The target is a sulfurtransferase TusA family protein from Bacillota.

Target sequence: MIKINCFGDICPVPILKINKELPKLRSGETLEVVCDHGCVVESIRDKYQHCDVTIEEVMNGVWEIHIIKN

Starting antibody Fv: VH: QVQLVESGGNVVQPGRSLRLSCTASGFTFSSRSFHWVRQAPDKGLEWVAIILRIVEMTFYADSVKGRFTISRDNSKDTLYLQMNSLRAEDTAVYYCAKRTIGKGGTSTFDVWGQGTTVTVSS VL: DIQMTQSPSTLSASVGDRVTITCRASQSIDDKLAWYQQKPGKAPKLLIYKGDTLHSGVPSRFSGSGSGTEFTLTISGLQPDDFATYYCQQKVNYYTFGQGTKVEIK

This is the structural model for those sequences.
């Protein structure tokens, strides 16, 4: 499991961080991201449609994102 | 088998400090976010604090902000609440609660400890 | 802050009754509402999340409905184990609980 802090990051920075870390995972392992910008949430939905992605709004403006590598 | 057990509740004077612990078992502690929730005698539930599973980011209720600190030690599967400058209105049963990701991205407090009692009186 | 108001505060009912508890939010919370059951001296238990979804192991006599600002918990065919206090909770702006509804035996 790899955890990425994207608080304060705007696109494309979070996607760059994810693309750097995702190859390091084995199949079935999880990449977890925290962010505070809605553009990041939408970018992750668009870019990782081929992964199992769960997006949770923990509270208004704070998201935890769970990406399972196939 | 999923279990949370609080400890550290005591009777203390106003202005003093107290540290609560919550020990977890039966699940991967580091993959979960945790809450503290309290309930004053014969009163309803009041959320106190959250610590996220990612980078230990924390948020607090206004009633405790600046006085209470939530923290975690993933090596010990333990959640903490450091309570400073205690007031009579902090008297309550303190519960720790585990948060999970529900289907459709909805989280909820799915497992609660049995609580530990804090009494602040002179 | 989002205030959560439950009604009624207390209700008396008999085994077999249909019981309805209402929770009102001071502003829209979409479907981001949970219901909890609490018995004296015990920790709360999750019943329903996302307004209408039963938590694992919860009897089907419990149901939730609503969205936006109005939510309802219904117990169809009240059982002795259901005499407890019930709380709603929003999670849009931090976490706020309703003041509770006590269901008592008539």
């Amino acid at each position: 499991m790899i955890k990425i802090n994207c608080f304060g990051d705007i696109c494309p920075v979070p996607i760059l961080k994810i693309n750097k870390e995702l190859p390091k995972l084995r199949s079935g392992e999880t990449l977890e991201v925290v962010c505070d910008h809605g553009c990041v949430v939408e970018s992750i939905r668009d870019k990782y449609q081929h992964c199992d992605v769960t997006i949770e709004e923990v509270m208004n403006g704070v998201w935890e994102i769970h990406i399972i590598k196939n | 088998q999923v279990q949370l057990v609080e400890s550290g509740g005591n009777v203390v004077q106003p202005g003093r400090s107290l540290r609560l612990s919550c020990t977890a078992s039966g699940f991967t502690f580091s993959s979960r976010s945790f809450h503290w929730v309290r309930q004053a005698p014969d009163k309803g539930l009041e959320w106190v604090a959250i610590i996220l599973r990612i980078v230990e980011m924390t948020f607090y209720a206004d009633s405790v902000k600046g006085r209470f600190t939530i923290s975690r030690d993933n090596s010990k599967d333990t959640l903490y609440l450091q309570m400073n400058s205690l007031r009579a209105e902090d008297t309550a049963v303190y519960y720790c609660a585990k948060r999970t990701i529900g289907k459709g991205g909805t989280s909820t407090f799915d497992v609660w400890g049995q609580g530990t009692t804090v009494t602040v009186s002179s | 802050d989002i205030q959560m108001t439950q009604s009624p505060s207390t209700l008396s009912a008999s085994v077999g009754d249909r019981v309805t508890i209402t929770c009102r939010a001071s502003q829209s919370i979409d479907d981001k509402l949970a219901w909890y059951q609490q018995k004296p001296g015990k920790a709360p238990k999750l019943l329903i999340y996302k307004g209408d979804t039963l938590h694992s192991g919860v009897p089907s006599r419990f149901s939730g409905s609503g969205s936006g600002t109005e939510f309802t918990l219904t117990i169809s065919g009240l059982q002795p184990d259901d005499f407890a206090t019930y709380y709603c909770q929003q999670k849009v702006n931090y976490y706020t609980f309703g003041q509770g509804t006590k269901v008592e035996i008539k």

Every structure and binding outcome here is a computed prediction, not a measurement.

The first step replaces L with P at heavy-chain position 52, numbering each chain sequentially. L52 rests against the target's V58 and E64. As modeled, the replacement appears to impair binding, and the starting design remains the running best. The variant has no reliable pose, but proline offers less side chain to pack with and may distort the CDR-H2 backbone.

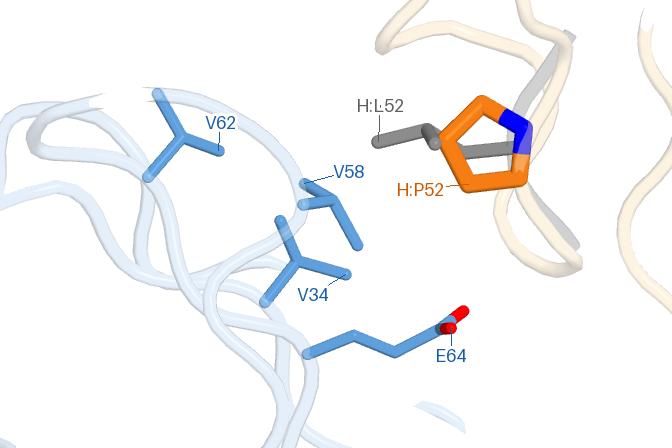
Heavy-chain L to P at position 52, with the old side chain in gray, the new one in orange, and target V34, V58, V62 and E64 in blue. The close-ups each come from a single predicted structure, whose polar contacts are dashed; the text goes by what most predictions agree on, which may be fewer bonds.

Next comes S to R at heavy-chain position 30, where the serine forms a backbone hydrogen bond with target K3. With this replacement, the binder is predicted to hold the target about as firmly, and the running best is unchanged. The arginine's contacts are uncertain, so the structure offers no explanation.

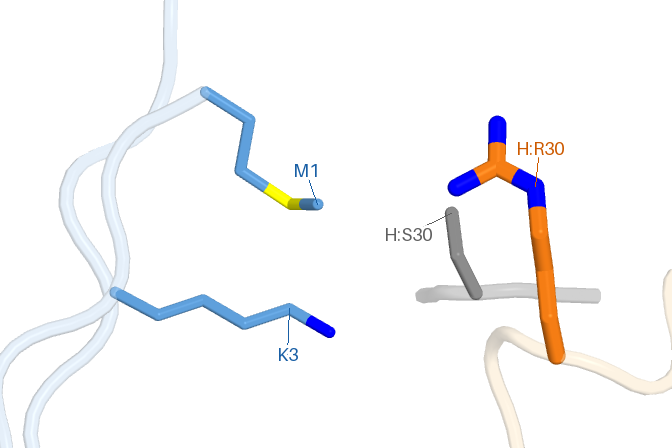
Heavy-chain S to R at position 30, beside target M1 and K3.

Step three tries L to F at heavy-chain position 52, the leucine that touches target V58 and E64. This is predicted to be detrimental to binding, so the leucine stays. No dependable pose emerges, though a rigid ring may fit poorly in a space that accommodates leucine.

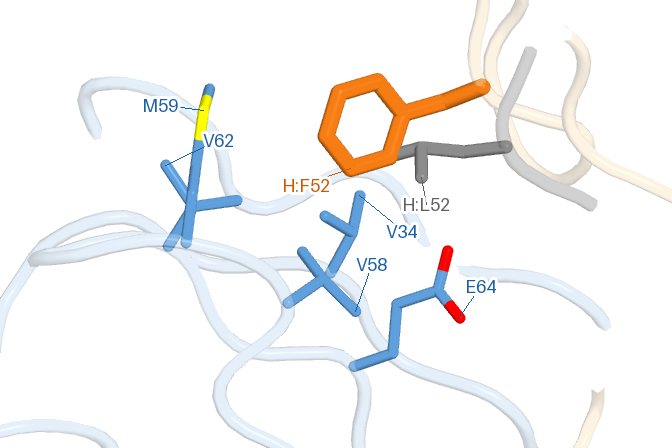
Heavy-chain L to F at position 52, with target V34, V58, M59, V62 and E64.

Back at heavy-chain position 30, S to G removes the side chain from the residue that hydrogen bonds to target K3. Given this replacement, the binder is expected to bind much as before, and serine is retained. The pose is again uncertain. Since both arginine and glycine make little difference, this side chain probably matters little.

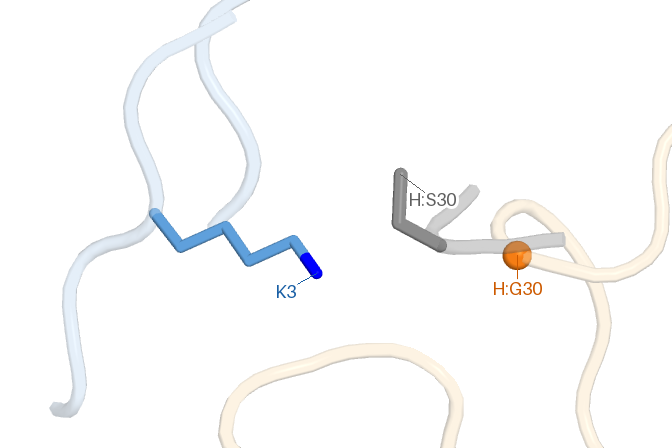
Heavy-chain S to G at position 30, beside target K3.

Step five is S to Y at heavy-chain position 33, in CDR-H1, where the serine hydrogen bonds to target E64. In this binder, the replacement reduces predicted binding and is dropped. The variant cannot be placed on the target with confidence. One possibility is that tyrosine's long, rigid side chain needs more room than it finds here.

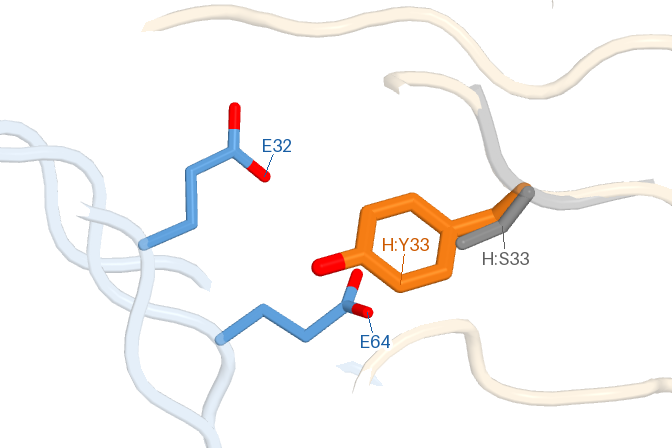
Heavy-chain S to Y at position 33, with the variant laid onto the earlier design's pose near target E32 and E64.

Step six moves to CDR-H3 with R to A at heavy-chain position 99. The arginine forms salt bridges with target E56 and E64 and leans on V58. In the model, the replacement appears to enhance binding greatly, and this design becomes the running best.

A99 itself has no consistent contact with the target, but the interface shifts around it. Heavy-chain I101 now meets target E56, heavy-chain S107 trades its hydrogen bond to E56 for packing against V58, and light-chain K32 hydrogen bonds to target N60. Heavy-chain L52 loses contact with target E64, and heavy-chain R53 loses its backbone hydrogen bond to target K3. Perhaps fitting a long, charged side chain here costs more than its salt bridges repay, and removing it lets the neighboring loops settle.

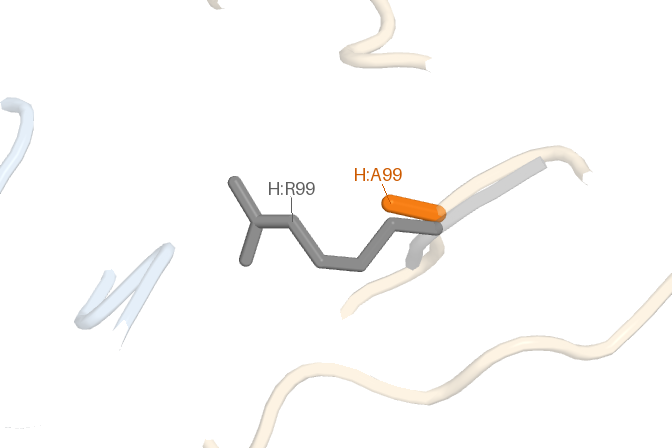
Heavy-chain R to A at position 99, with the earlier binder laid onto the variant's pose and no target residue close enough to draw.

With A99 carried forward, step seven makes T to R at heavy-chain position 106. The threonine has no lasting contact with the target. With arginine there, the modeled binder holds the target far less firmly, so T106 stays. There is no trustworthy pose to explain the drop, though added bulk and charge could disturb the shape of CDR-H3.

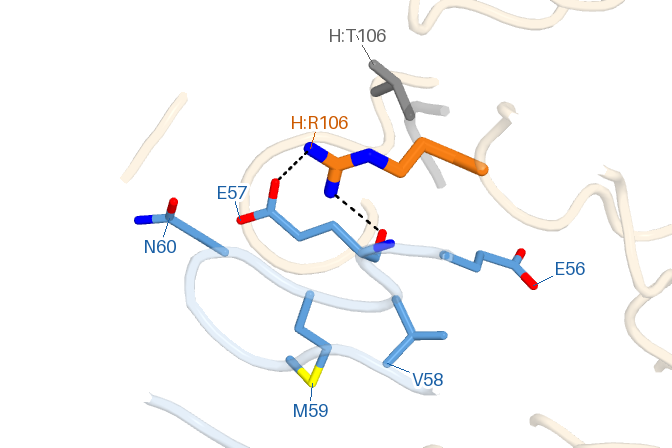
Heavy-chain T to R at position 106, alongside target E56, E57, V58, M59 and N60.

Step eight is F to D at heavy-chain position 59, whose ring lies against target F7 and M59. This is predicted to be highly detrimental to binding, and the running best keeps its phenylalanine. The aspartate's contacts cannot be assigned reliably. A short, charged side chain is probably a poor substitute for a ring covering hydrophobic surface, since it would have to shed water with no polar partner in return.

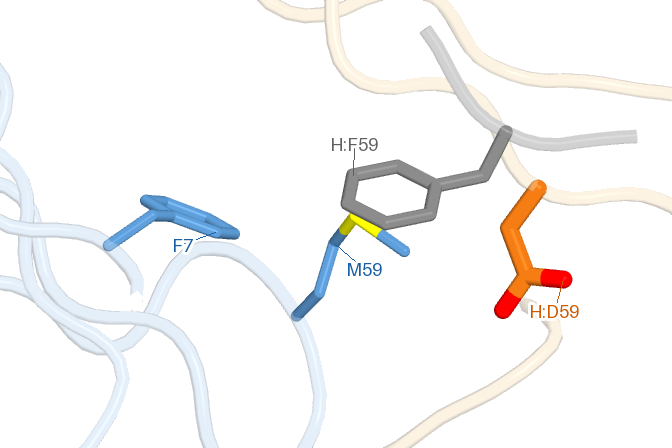
Heavy-chain F to D at position 59, with target F7 and M59.

Step nine makes K to R at light-chain position 91, in CDR-L3, where the lysine only grazes target N60. Given this replacement, the binder is expected to bind worse, and it is set aside. The arginine brushes target E57 and N60. The charge is unchanged, and such faint contacts do not explain the loss.

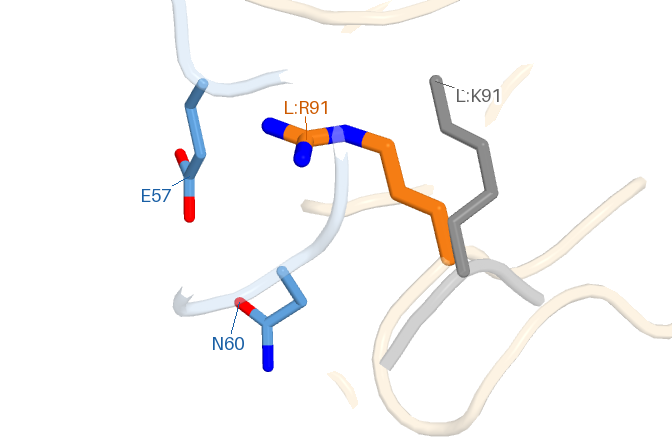
Light-chain K to R at position 91, near target E57 and N60.

Step ten is V to F at heavy-chain position 55, where the valine sits against target N5. Here the replacement boosts predicted binding, and F55 joins A99 in the running best. The ring keeps the N5 contact and also reaches target K3, I4 and V34. These are all strand residues, and the likely benefit is that a broad, flat side chain covers a stretch of sheet that valine is too short to span.

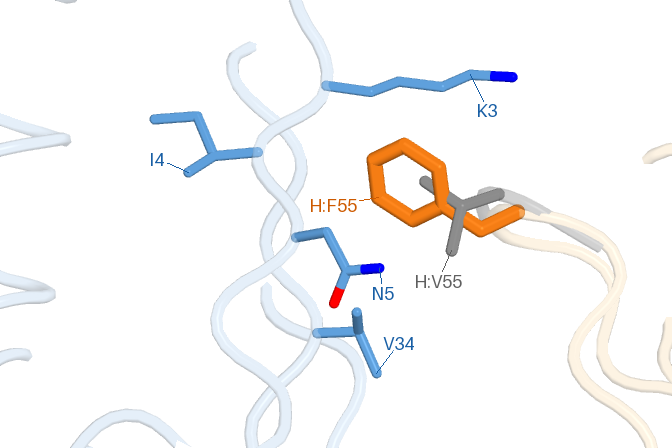
Heavy-chain V to F at position 55, with target K3, I4, N5 and V34.

Next door, I to H at heavy-chain position 54 changes a residue that nestles against target E32, V33, V34 and E64. When modeled, this appears to impair binding, and isoleucine is retained.

The histidine touches target V34, V58 and E64 and hydrogen bonds to E64, but gives up E32 and V33. Heavy-chain R53 loses its packing against target E64 and its hydrogen bond to H66, and comes close to the like charge of target K3. Heavy-chain M57 also loses target V34, although heavy-chain S107 gains a hydrogen bond to the backbone of target V58. The added hydrogen bonds apparently do not make up for the disturbed packing.

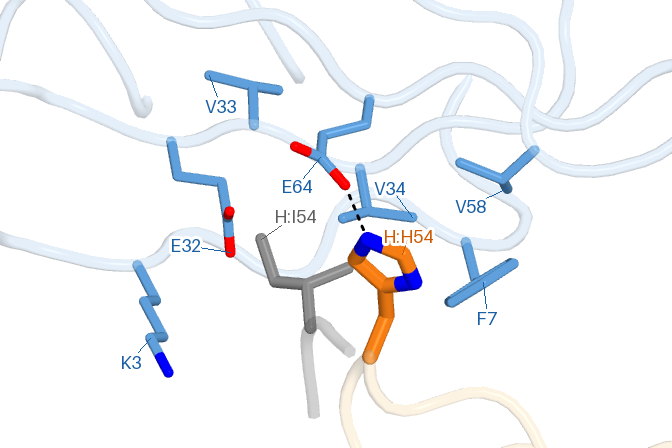
Heavy-chain I to H at position 54, among target residues including E32, V33, V34, V58 and E64.

Step twelve tries I to L at heavy-chain position 50, which contacts target M59. With leucine, the binder is predicted to hold the target about as firmly, so the running best stays as it is. L50 still meets M59. Nearby, heavy-chain L52 loses target M59, heavy-chain I54 loses target V33, and heavy-chain R53 approaches the positive charge of target K3. Either branched hydrophobic residue seems able to serve against the methionine.

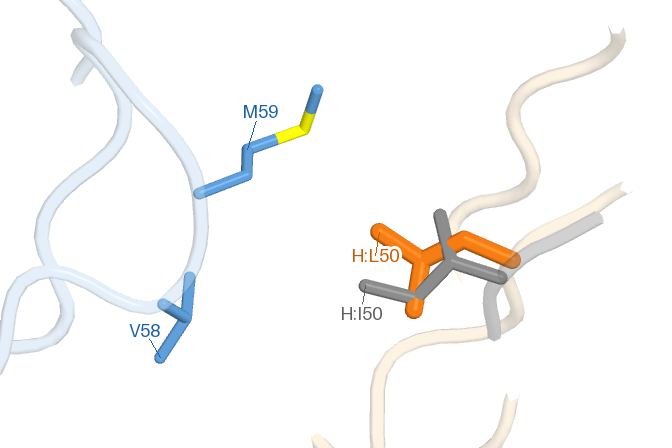
Heavy-chain I to L at position 50, beside target V58 and M59.

Step thirteen is R to L at heavy-chain position 53. This arginine forms salt bridges with target E32 and E64, lies along E64 and hydrogen bonds to H66. The replacement is predicted to be detrimental to binding and is not kept. L53 makes only a backbone hydrogen bond to target E64. Heavy-chain I54 gains one as well, while heavy-chain G105 loses its backbone pairing with target E57. The likely cost is leaving the target's acidic patch without this positive partner.

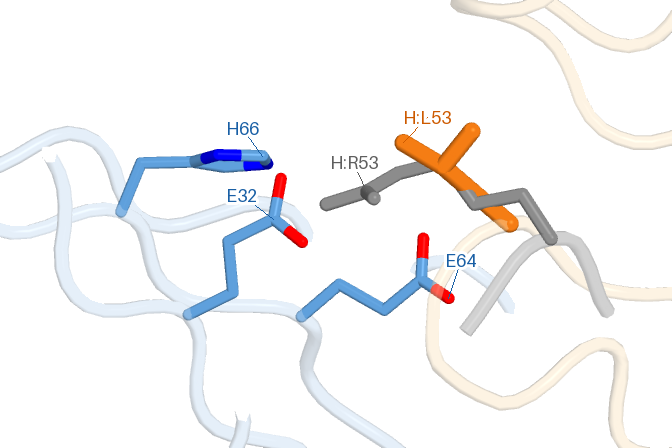
Heavy-chain R to L at position 53, with target E32, E64 and H66.

Step fourteen makes S to L at heavy-chain position 33, where the serine now only skims target E64. Given leucine, the binder is expected to bind better, and L33 joins F55 and A99 in the running best.

The leucine presses against target V58. Heavy-chain I54 gains a backbone hydrogen bond to target E64, and heavy-chain S107 bonds to the backbone of V58. In exchange, I54 loses target V33, and heavy-chain R53 loses its links to target E32 and H66. Leucine plausibly supplies hydrophobic contact in a shape that fits better than tyrosine. However, tyrosine was tried with heavy-chain R99 and V55 still present, so the surroundings may also matter.

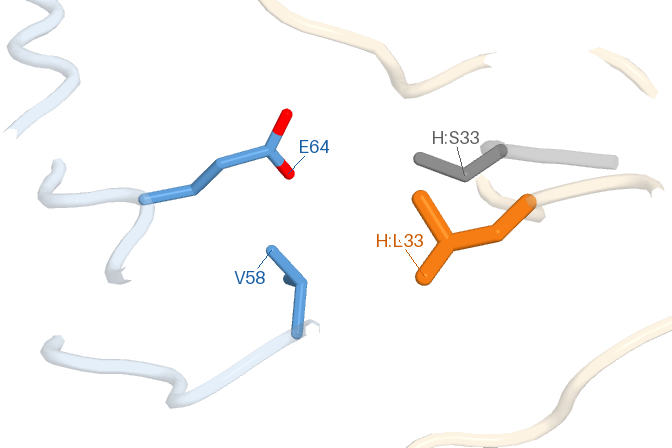
Heavy-chain S to L at position 33, near target V58 and E64.

Step fifteen is R to F at heavy-chain position 53. In the running best, the arginine forms salt bridges with target E56 and E64, and also meets E64 through packing and a backbone hydrogen bond. In this binder, the replacement sharply reduces predicted binding, so R53 stays.

The phenylalanine keeps only the packing against E64. Heavy-chain I54 loses target V34 and gains a backbone hydrogen bond to K3, while light-chain K32 gains a hydrogen bond to target N60. As with leucine, an uncharged side chain seems unable to stand in for arginine among the glutamates.

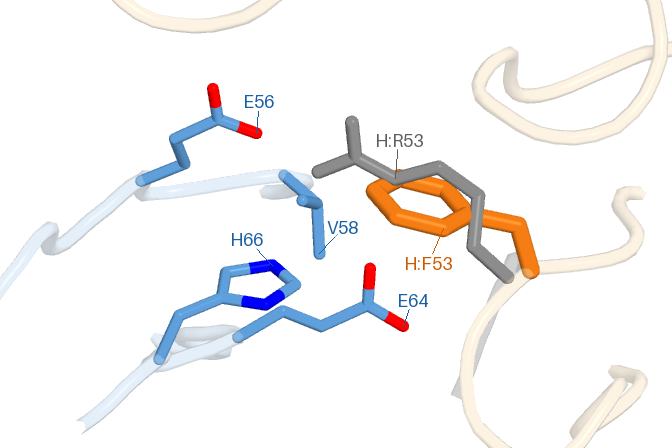
Heavy-chain R to F at position 53, with target E56, V58, E64 and H66.

Step sixteen revisits L to P at heavy-chain position 52, where the leucine now touches target V58 and M59. Modeled in this setting, the replacement appears to impair binding severely, and it is discarded. Once more there is no reliable pose. Lost hydrophobic contact and a constrained backbone remain plausible causes.

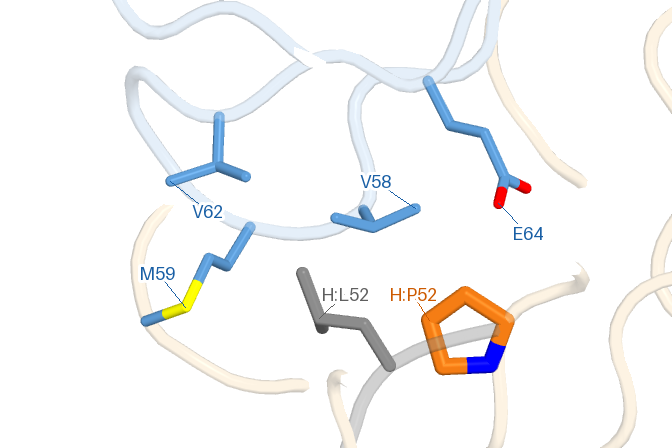
Heavy-chain L to P at position 52, with target V58, M59, V62 and E64.

Step seventeen tries I to A at heavy-chain position 54. The isoleucine lies against target E32, V34 and E64 and makes a backbone hydrogen bond to E64. With alanine, the binder is predicted to hold the target less firmly, and I54 is retained.

A54 keeps the backbone bond and the contacts with V34 and E64, but no longer reaches E32. Heavy-chain S107 loses its hydrogen bond to target V58. Light-chain K32 swaps packing on target N60 for a hydrogen bond to it and a salt bridge with E57. Together with the histidine result, this suggests that the site prefers isoleucine's nonpolar bulk and shape.

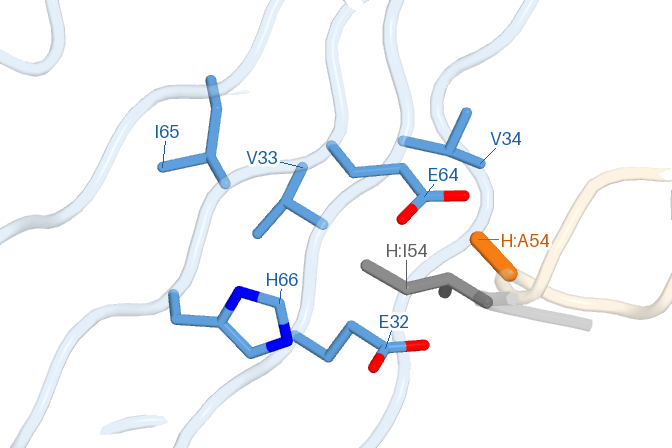
Heavy-chain I to A at position 54, among target residues including E32, V34 and E64.

The best design overall carries three heavy-chain replacements: S to L at position 33, V to F at position 55 and R to A at position 99. It is predicted to bind far better than the starting design, and its interface is modeled with confidence.

Final sequence: VH: QVQLVESGGNVVQPGRSLRLSCTASGFTFSSRLFHWVRQAPDKGLEWVAIILRIFEMTFYADSVKGRFTISRDNSKDTLYLQMNSLRAEDTAVYYCAKATIGKGGTSTFDVWGQGTTVTVSS VL: DIQMTQSPSTLSASVGDRVTITCRASQSIDDKLAWYQQKPGKAPKLLIYKGDTLHSGVPSRFSGSGSGTEFTLTISGLQPDDFATYYCQQKVNYYTFGQGTKVEIK

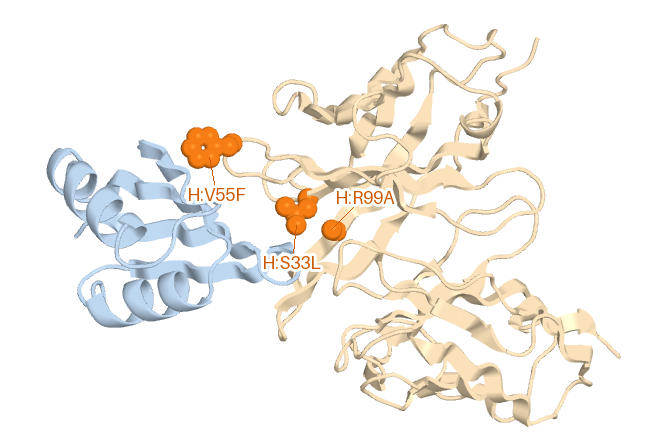
The whole final complex, with the target in pale blue, the binder in pale orange and the side chains that differ from the start as orange spheres.

For this target, the predictions favor hydrophobic coverage of its strands, mostly from CDR-H2. Heavy-chain positions 33, 50 and 52 suit branched nonpolar side chains against target V58 and M59, with leucine preferred at 33 and 52 and either isoleucine or leucine serving at 50. Heavy-chain position 54 favors isoleucine over target E32, V34 and E64. Aromatic rings suit heavy-chain position 55, across target K3, I4, N5 and V34, and heavy-chain position 59, against target F7 and M59.

Positive charge is favored selectively. Arginine at heavy-chain position 53 pairs with target E56 and E64, whereas heavy-chain position 99 does far better in the predictions with alanine, even though an arginine there reaches the same glutamates. Heavy-chain M57, I101 and S107 and light-chain K32, V92 and Y94 complete the modeled interface, but their preferences are untested.

On the heavy chain, the predictions argue against proline or phenylalanine at 52, leucine or phenylalanine at 53, histidine or alanine at 54, aspartate at 59 and, at least in the starting design, tyrosine at 33. They also disfavor arginine at heavy-chain positions 99 and 106 and light-chain position 91. Despite the glutamates on this face, what they reward is one well-placed arginine surrounded by close nonpolar packing.